Antibody Fv variants against the Dok-7 PTB domain

The target was the IRS-type PTB domain of human Dok-7.

Target sequence: RYALGEVHRFHVTVAPGTKLESGPATLHLCNDVLVLARDIPPAVTGQWKLSDLRRYGAVPSGFIFEGGTRCGYWAGVFFLSSAEGEQISFLFDCIVRGISPTKGPF

Starting Fv, each chain numbered sequentially: VH: QVQLQESGPGLVKPSQTLSLTCSFSGFSLTSGGSRIGWIRQPSGKGLEWLAHINGNGDTSYNPSLKSRLTISKDTSKNQVSLKITSVTAADTAVYFCAHTHGYPQGLEYWGQGTLVTVSS VL: DIQMTQSTSSLSASVGDRVTITCRASQSIYNILNWYQQKPGKAVKLLIYYASKLNSGVPSRFSGSGSGTDYTLTISSLQQEDFATYFCQQGFSSHLTFGQGTKLEIK

Predicted structure:
């Protein structure tokens, strides 16, 4: 059951060498669902649940995450170039801990 | 302060199951990027990664050993365990557990290791 | 799996020397490359993560560099306590792999 929640969006560039099409994209995070959509032409190119990620984290050049075995087709490692990697990482940590990034603990 | 301590049987006979426990303190193994892994080192040789488990219970295994390995956790006891079935002399090694917070960190904290010898 | 190669298994050097240890990955690992120091009887110590980031409490004489498949660990002025075995390790893939190690010995 979806709860109506704020959608957080980040403009990113998908790194080559994965099953994802490389290039400009938008990362959407709503509740515990992560959606990657390429910008041109617009289309969803990947979808994950945060609780199914094996690991994630910010790097100086962006953000990396790994879909675990429960991600099925979307298992594997993905690299997103972004100036906002730390902000993405902070948001992930907040949601995992049940803390609103703008309002504090849920 | 983060601490990890391995415990194991010291000596195991061939064909038996080796059981190891990593007890940790100074952090919680919660959901997300935090993981505990097992690494081993035979005498005079390099490091070989065996398995990881994260706070959500997701596991990954060294594919050359996967059929003999089981990693599990007991979050209430702050423990992670590894079992290796059907051991041989090739499983004689020092066994380490280590902790990481995900990307881009490496294995930041290691235990001192515990020697396991497989011998008749 | 991603193979990590440290082509030099043993290296002799004197206190004060500049020492470089190399590591090569079988494919690009996007700088998710870590360096560890191991001394007998001591816990393994993380020195460098993300190819070039110095771990907390590690002396500034240690540095890391590289990208793609080729990485180096440099000790700018070798100290007595730096004689140890050094391992590189990729953390990019789901299956972690280490180089074979480079033992740094007193000349």
């Amino acid at each position: 059951r979806y709860a109506l929640g704020e959608v957080h969006r980040f403009h990113v560039t998908v790194a080559p060498g994965t099953k994802l099409e490389s290039g400009p994209a938008t990362l959407h995070l709503c509740n515990d669902v992560l959606v990657l959509a390429r910008d041109i032409p617009p289309a969803v190119t990947g979808q994950w649940k945060l609780s199914d990620l094996r690991r994630y984290g910010a790097v100086p050049s962006g953000f990396i995450f790994e879909g675990g075995t429960r991600c099925g087709y979307w298992a594997g490692v993905f690299f997103l170039s972004s100036a906002e990697g730390e902000q993405i990482s902070f948001l992930f940590d907040c949601i995992v801990r049940g803390i609103s990034p703008t309002k504090g603990p849920f | 302060q983060v601490q990890l301590q391995e415990s194991g049987p010291g000596l195991v006979k061939p064909s038996q199951t080796l059981s190891l426990t990593c007890s940790f303190s100074g952090f919680s193994l919660t959901s997300g990027g935090s993981r505990i892994g097992w690494i081993r080192q035979p005498s005079g040789k390099g490091l070989e990664w065996l398995a990881h488990i994260n706070g959500n219970g997701d596991t990954s295994y060294n594919p050359s050993l996967k059929s003999r390995l089981t990693i599990s956790k007991d979050t209430s006891k702050n423990q992670v365990s590894l079992k290796i079935t059907s051991v041989t002399a090739a499983d004689t090694a020092v066994y380490f557990c280590a902790h990481t917070h995900g990307y881009p960190q490496g294995l930041e904290y290691w235990g001192q290791g515990t020697l396991v010898t497989v011998s008749s | 799996d991603i193979q990590m190669t440290q082509s030099t298994s043993s290296l002799s050097a004197s206190v004060g020397d500049r020492v470089t240890i190399t590591c090569r990955a079988s494919q690009s690992i996007y700088n998710i490359l870590n360096w560890y120091q191991q001394k007998p009887g001591k816990a393994v110590k993380l020195l460098i993560y993300y190819a070039s980031k110095l771990n907390s409490g590690v002396p500034s004489r240690f540095s890391g560099s590289g990208s793609g498949t080729d990485y180096t660990l440099t000790i700018s002025s070798l100290q007595q306590e730096d004689f140890a075995t050094y391992f590189c390790q990729q953390g990019f893939s789901s299956h972690l792999t280490f180089g074979q190690g480079t033992k740094l010995e007193i000349k």

All structures and binding outcomes here were predicted in silico, and none was measured.

The first mutant carried H:G32P and H:R35E in the heavy chain and L:Y30N in the light chain, and its predicted affinity fell below that of the start. In CDR-H1, H:Arg35 had lain against the like-charged Arg55 (target residues carry no prefix). H:Glu35 instead formed a salt bridge with Arg54, but H:Asp58 lost its own bridge to that arginine. H:Pro32 rested on Tyr56 and Val96, and L:Asn30 stayed on Phe79. No single replacement could be blamed, and none was kept.

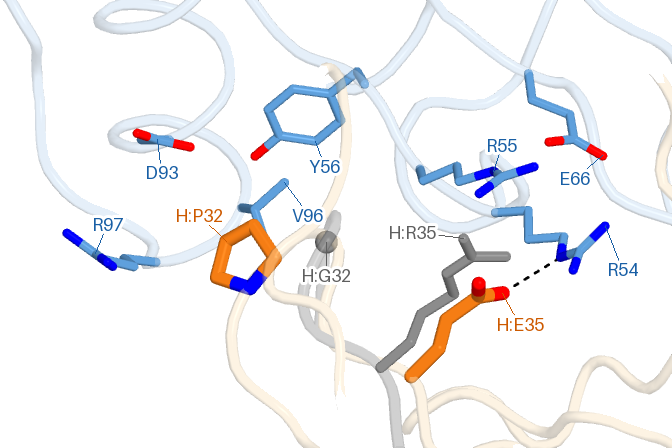
H:G32P and H:R35E near Arg54, Arg55, Tyr56 and Val96, with old side chains gray, new ones orange and target residues blue. Here and below, any dashes link polar atoms that lie close in one sampled model; the text follows the consensus of the predictions, so the two can differ.

The verdict on H:N54D was reduced predicted binding. This CDR-H2 asparagine had hydrogen-bonded to the Arg54 backbone, whereas aspartate, which lacks the amide's donor hydrogens, only grazed the residue. H:Tyr103 also lost its backbone pairing with Tyr56 and its packing against Gly57 and Phe65, so the cost may have extended into CDR-H3.

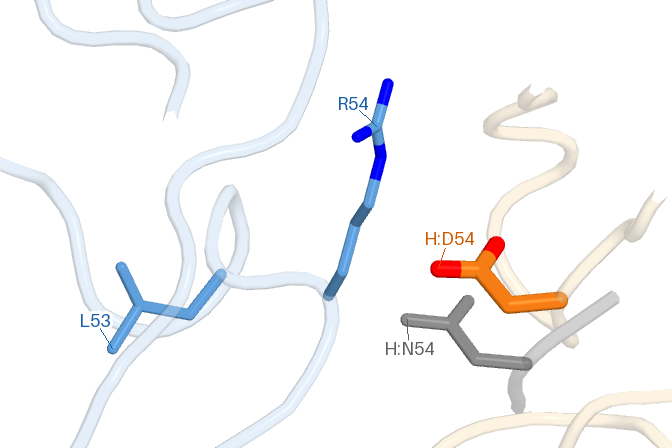
H:N54D beside Leu53 and Arg54.

After H:T59Q and L:S94N, the binder was predicted to bind much as before, and the start was retained. In CDR-L3, L:Ser94 had hydrogen-bonded to Arg54 and Glu66. Asparagine kept the Arg54 bond and added packing there, but let go of Glu66, possibly an even trade. H:Thr59 had only skimmed the target, and glutamine made no lasting contact.

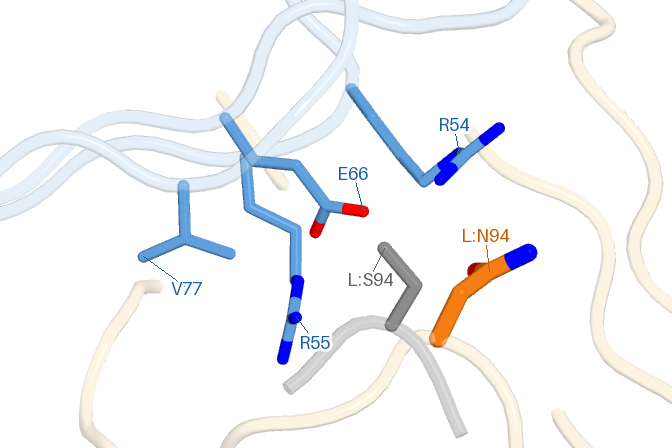
L:S94N with Arg54, Arg55, Glu66 and Val77.

In the H:G33W mutant, modelled binding was far weaker than in the best design so far. The CDR-H1 glycine had sat lightly against Arg54, Arg55 and Tyr56. The mutant could not be placed reliably on the target, so it is only an inference that the indole was too bulky to fit beside this strand.

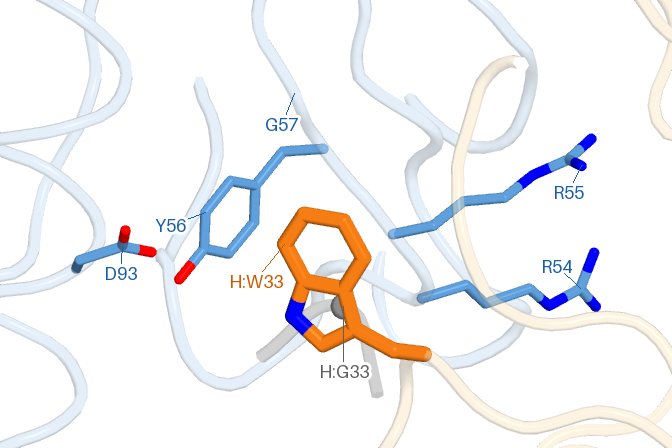
H:G33W near Arg54, Arg55, Tyr56 and Gly57.

The binder was next modified through H:N54Y and H:D58Q, and its predicted affinity held steady. H:Tyr54 exchanged the asparagine's hydrogen bond for packing against Arg54 and Arg55. H:Gln58 gave up the Arg54 salt bridge and a bond to the Thr69 backbone, but reached the backbones of Asp52 and Leu53. The new CDR-H2 contacts seemed to compensate for the old, and the pair was not kept.

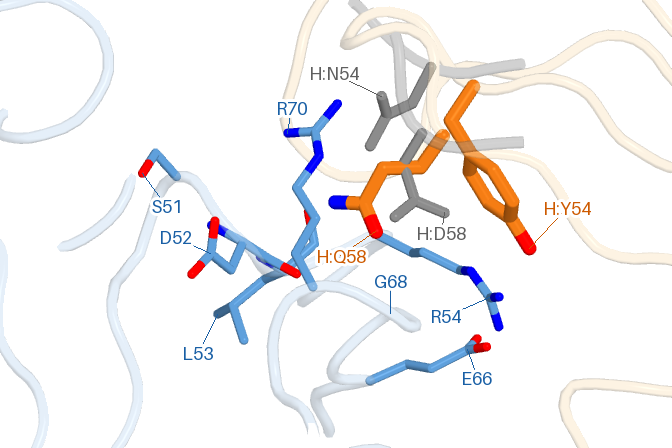
H:D58Q and H:N54Y with Asp52, Leu53, Arg54 and Arg70.

For H:R35E, H:Y103F and H:P104D together, the computed verdict was essentially unchanged binding. H:Glu35 again took over the Arg54 salt bridge from H:Asp58. In CDR-H3, H:Phe103 lost the tyrosine's hydrogen bonds but still packed broadly, including on Ile64, Phe65 and Val77, while H:Asp104 left Val59. Better charge pairing may have offset these losses. The start remained the best design so far.

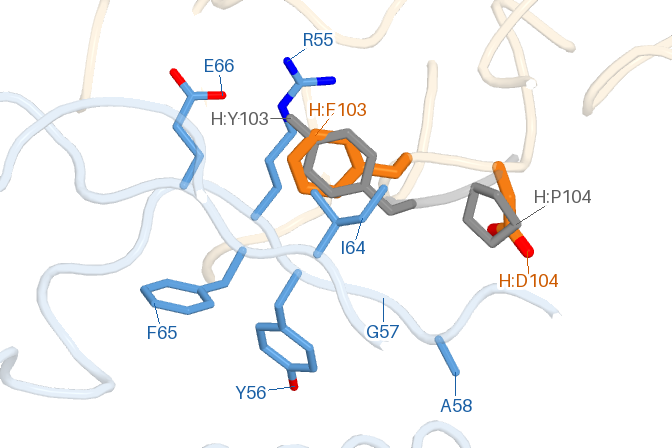
H:Y103F and H:P104D near Arg55, Tyr56, Ala58 and Ile64.

After H:D58W and L:S93Q, the binder was expected to bind far more loosely. H:Asp58 had engaged Arg54 and Thr69, and the L:Ser93 backbone had bonded to Arg55. No dependable structure emerged for the mutant. A large ring in place of a small acid was a plausible cause, though the two replacements were not separated.

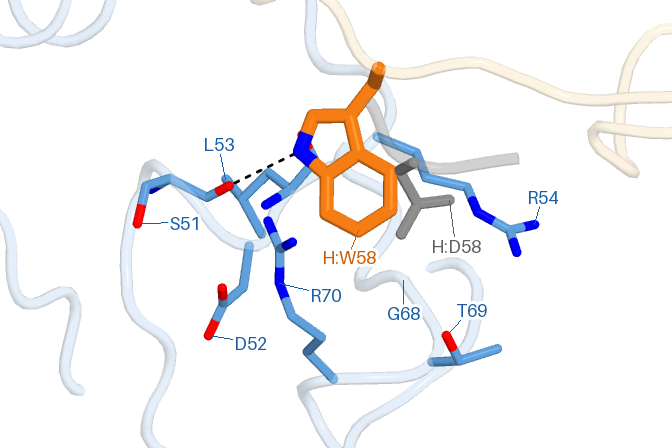
H:D58W near Arg54, Gly68, Thr69 and Arg70.

In the mutant with H:G32R, H:G33N and H:G102S, predicted binding was about as strong as in the best design so far. All three glycines had made only glancing contact. H:Arg32 hydrogen-bonded to the Leu50 and Leu53 backbones and H:Asn33 to that of Tyr56, while H:Ser102 found no regular partner. Loss of the H:Asp58 salt bridge and of the bond from H:Asn56 to Ser51 may have cancelled these gains, and nothing was carried forward.

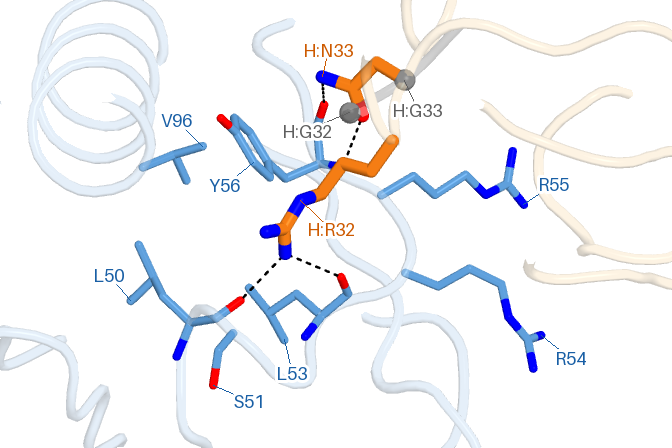
H:G32R and H:G33N near Leu50, Leu53 and Tyr56, with the old binder laid onto the new pose.

When the binder was modified through H:P104L, its predicted affinity fell. Proline had rested on Val59, but leucine merely brushed Gly57 and Ala58. The hydrogen bonds from H:Tyr103 to Arg55 and from H:Asn54 to Arg54 also disappeared, suggesting that leucine altered how the heavy-chain loops sat on the target.

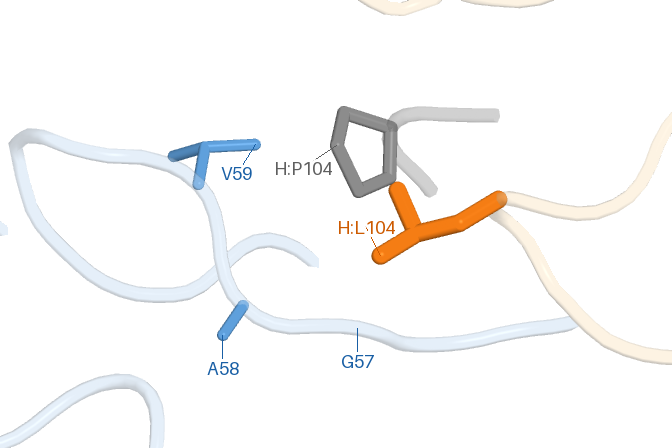
H:P104L beside Gly57, Ala58 and Val59.

The verdict on H:S60D with H:P104I was little change in predicted binding, so neither was adopted here. H:Asp60 added a salt bridge to the serine's packing against Arg54, and isoleucine, unlike leucine, preserved the Val59 contact. Hydrogen bonds to the Ser51, Tyr56 and Thr69 backbones were lost elsewhere, perhaps erasing the benefit of the new charge pair.

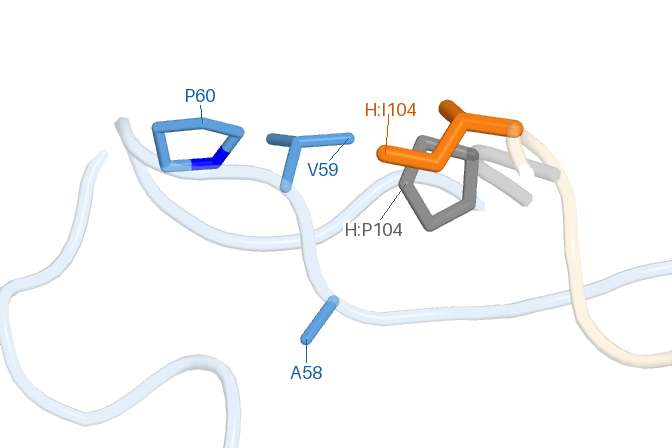
H:P104I beside Ala58, Val59 and Pro60.

After H:T59K and L:S93R, the binder was predicted to bind more loosely. H:Lys59 hardly reached Arg54, and L:Arg93 only repeated the serine's backbone bond to Arg55. Hydrogen bonds were even gained elsewhere, so the contacts did not explain the decline. Extra positive charge near two target arginines was one possible reason.

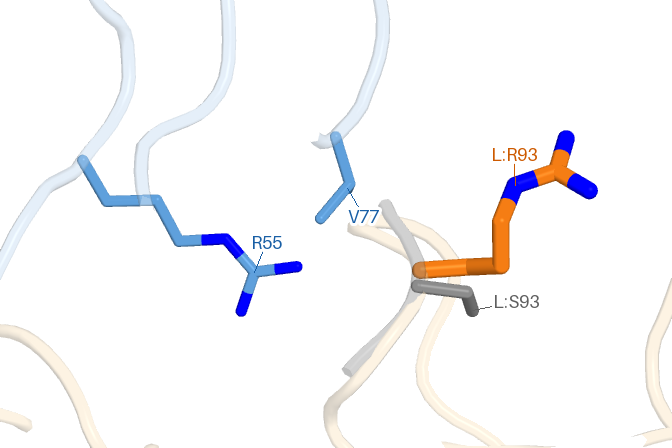
L:S93R with Arg55 and Val77.

In the mutant with H:R35W and L:Y50F, computed binding was far weaker than in the best design so far. H:Arg35 had leaned on Arg55, and L:Tyr50 of CDR-L2 on Val59 and Pro60. The new complex was too uncertain to assign contacts. Adding an indole seemed more disruptive than removing a hydroxyl, but neither was tested alone.

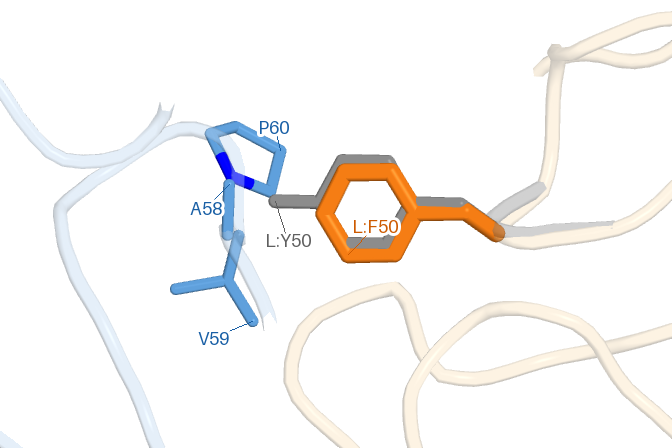
L:Y50F near Ala58, Val59 and Pro60, with the old binder laid onto the new pose.

The binder was then modified through L:L96E, and its predicted affinity rose. The CDR-L3 leucine had made no consistent contact, whereas glutamate formed a salt bridge with Arg55, and the other contacts were unchanged. Giving that arginine a counter-charge without disturbing anything else probably accounted for the gain. This became the best design so far.

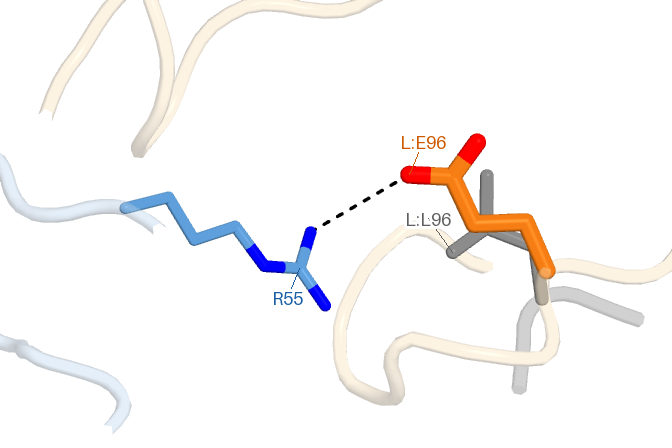
L:L96E with Arg55.

On that background, the verdict on H:G32R, H:Y103F and H:Q105K was reduced predicted binding. H:Arg32 bonded to the Leu50, Ser51 and Leu53 backbones, while H:Asn54 lost its bond to Leu53 and H:Asn56 its bond to Ser51. H:Phe103 lacked the tyrosine's hydrogen bonds and its packing on Tyr56 and Phe65. H:Lys105, like the glutamine, had no stable contact. Either the thinner CDR-H3 contact or the added positive charge could have been responsible.

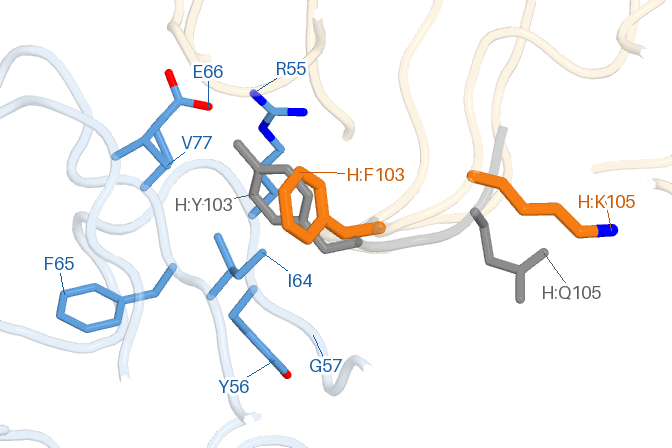
H:Y103F and H:Q105K with Arg55, Tyr56, Ile64 and Phe65.

After H:T30L and H:Y103A, the binder was expected to bind about as before, and the pair was set aside. Neither H:Thr30 nor H:Leu30 engaged the target. H:Ala103 kept the backbone pairing with Tyr56, bonded to Arg55 through its backbone and still touched Ile64, although the L:Glu96 salt bridge was lost. This suggested that the main chain did much of the work at H:103, perhaps helped here by new bonds from H:Thr59 to Thr69 and from L:Tyr30 to Pro16.

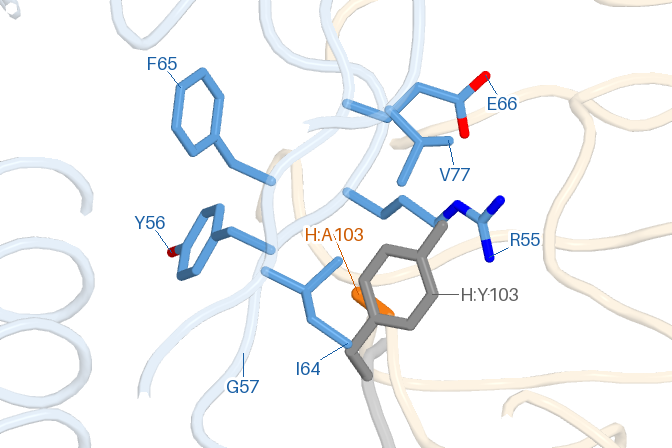
H:Y103A with Arg55, Tyr56 and Ile64.

In the H:G32W mutant, modelled binding was weaker than in the best design so far. Tryptophan packed against Leu50, Ser51 and Val96, where glycine had only skirted Leu53 through Tyr56. However, H:Asn54 lost its bonds to the Leu53 and Arg54 backbones, and H:Asn56 its packing on Ser51. The added bulk appeared to cost CDR-H2 more than it gave CDR-H1.

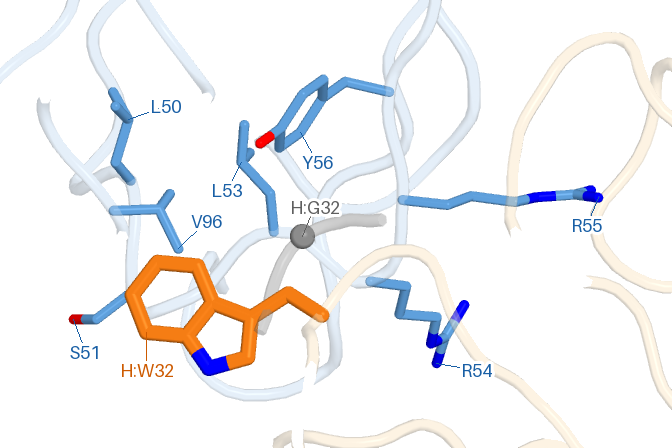
H:G32W near Leu50, Ser51, Leu53 and Val96.

With the binder modified through H:G33N and H:R35E, its predicted affinity rose. H:Asn33 packed against Tyr56 and bonded to its backbone, where glycine had made little contact. H:Glu35 replaced the like-charge approach to Arg55 with a salt bridge to Arg54. H:Asp58 again lost its bridge, but H:His52 gained a hydrogen bond to Arg54 and H:Thr59 one to Thr69. Each replacement had appeared earlier in other company without a net gain, so neither could be credited alone. Both were carried forward with L:L96E.

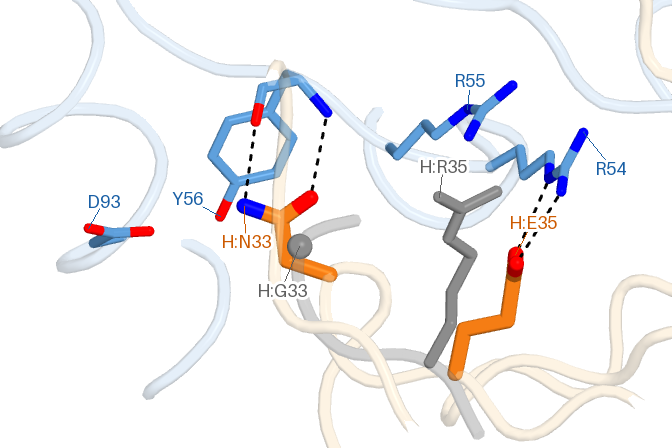
H:G33N and H:R35E with Arg54, Arg55, Tyr56 and Asp93.

The verdict on H:S60D, H:E108A and L:S93Y was improved predicted binding, and all three were kept. H:Asp60 settled against Thr69, whereas serine had lacked a steady contact on this background. H:Ala108, like the glutamate, had no firm contact, and L:Tyr93 only grazed Arg55. Elsewhere, L:Ile32 moved from Phe79 to Ile64, L:Tyr50 gained packing on Pro60, and the L:Ser94 backbone bonded to Arg54. The benefit may therefore have been partly indirect, and could not be assigned to one replacement.

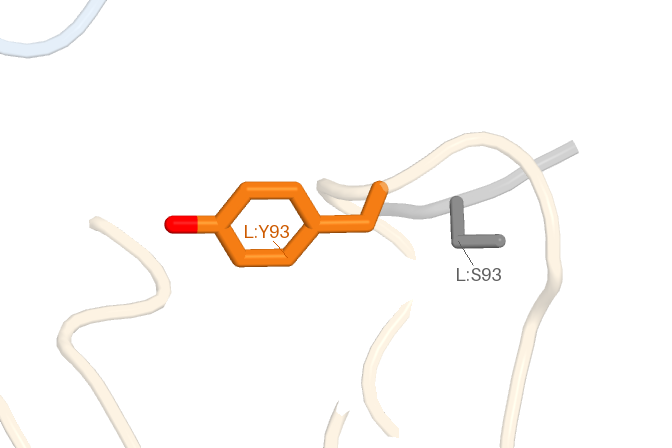
L:S93Y, with no target residue close enough to be drawn.

After H:T59H and H:Y103E, the binder was predicted to bind more loosely than the best design so far. H:His59 preserved the backbone bond to Thr69. H:Glu103 kept the Tyr56 pairing and formed a salt bridge with Arg55, but lost packing on Gly57 and Phe65 and came close to the acidic Glu66. That repulsion, along with the loss of Thr69 contacts by H:Asp58 and H:Asp60, may have outweighed the new charge pairing.

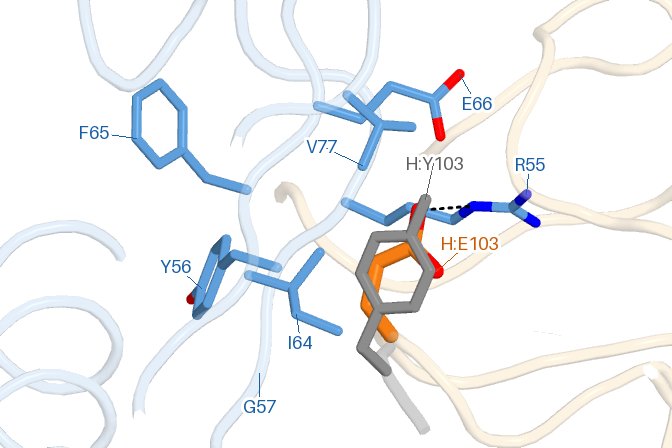
H:Y103E with Arg55, Tyr56, Ile64 and Glu66.

The best design overall combined H:G33N, H:R35E, H:S60D, H:E108A, L:S93Y and L:L96E. It was predicted to bind far better than the start, with a confidently modelled interface.

Final sequence: VH: QVQLQESGPGLVKPSQTLSLTCSFSGFSLTSGNSEIGWIRQPSGKGLEWLAHINGNGDTDYNPSLKSRLTISKDTSKNQVSLKITSVTAADTAVYFCAHTHGYPQGLAYWGQGTLVTVSS VL: DIQMTQSTSSLSASVGDRVTITCRASQSIYNILNWYQQKPGKAVKLLIYYASKLNSGVPSRFSGSGSGTDYTLTISSLQQEDFATYFCQQGFYSHETFGQGTKLEIK

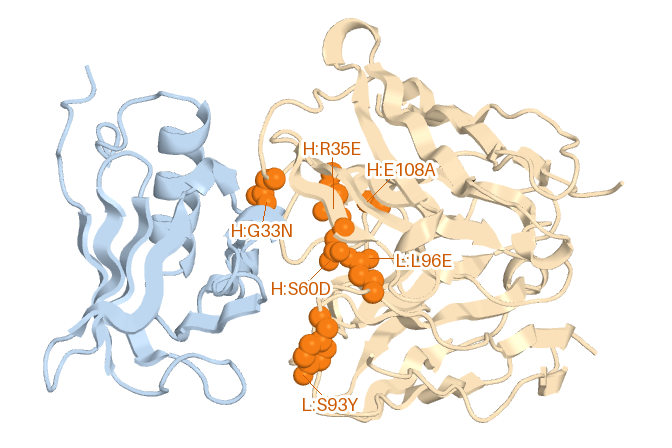
The whole final complex, with the target pale blue, the binder pale orange and side chains that differ from the start as orange spheres.

Overall, the predictions favored a binder that met the target's Arg54 and Arg55 with well-placed acids. In the final model, L:Glu96 bridged both, and H:Glu35 bridged Arg54 with support from H:His52. Compact polar side chains suited the neighboring backbone: H:Asn33 at Tyr56, H:Asn54 at Leu53 and Arg54, H:Asn56 at Ser51 and H:Asp58 at Thr69. H:Tyr103 paired with the Tyr56 backbone and covered Ile64 and Phe65, although its ring was dispensable in one combination. Nonpolar packing came from H:Pro104 and L:Tyr50 at Val59, L:Ile32 at Ile64 and L:Phe92 at Val77, while L:Ser94 bonded to Glu66.

The predictions disfavored tryptophan at H:32 and especially H:33, aspartate at H:54 and leucine at H:104. Less certainly, since these came in combinations, they also disfavored tryptophan at H:35 or H:58, extra positive charge near the arginine pair, and an acid at H:103, where it also faced Glu66.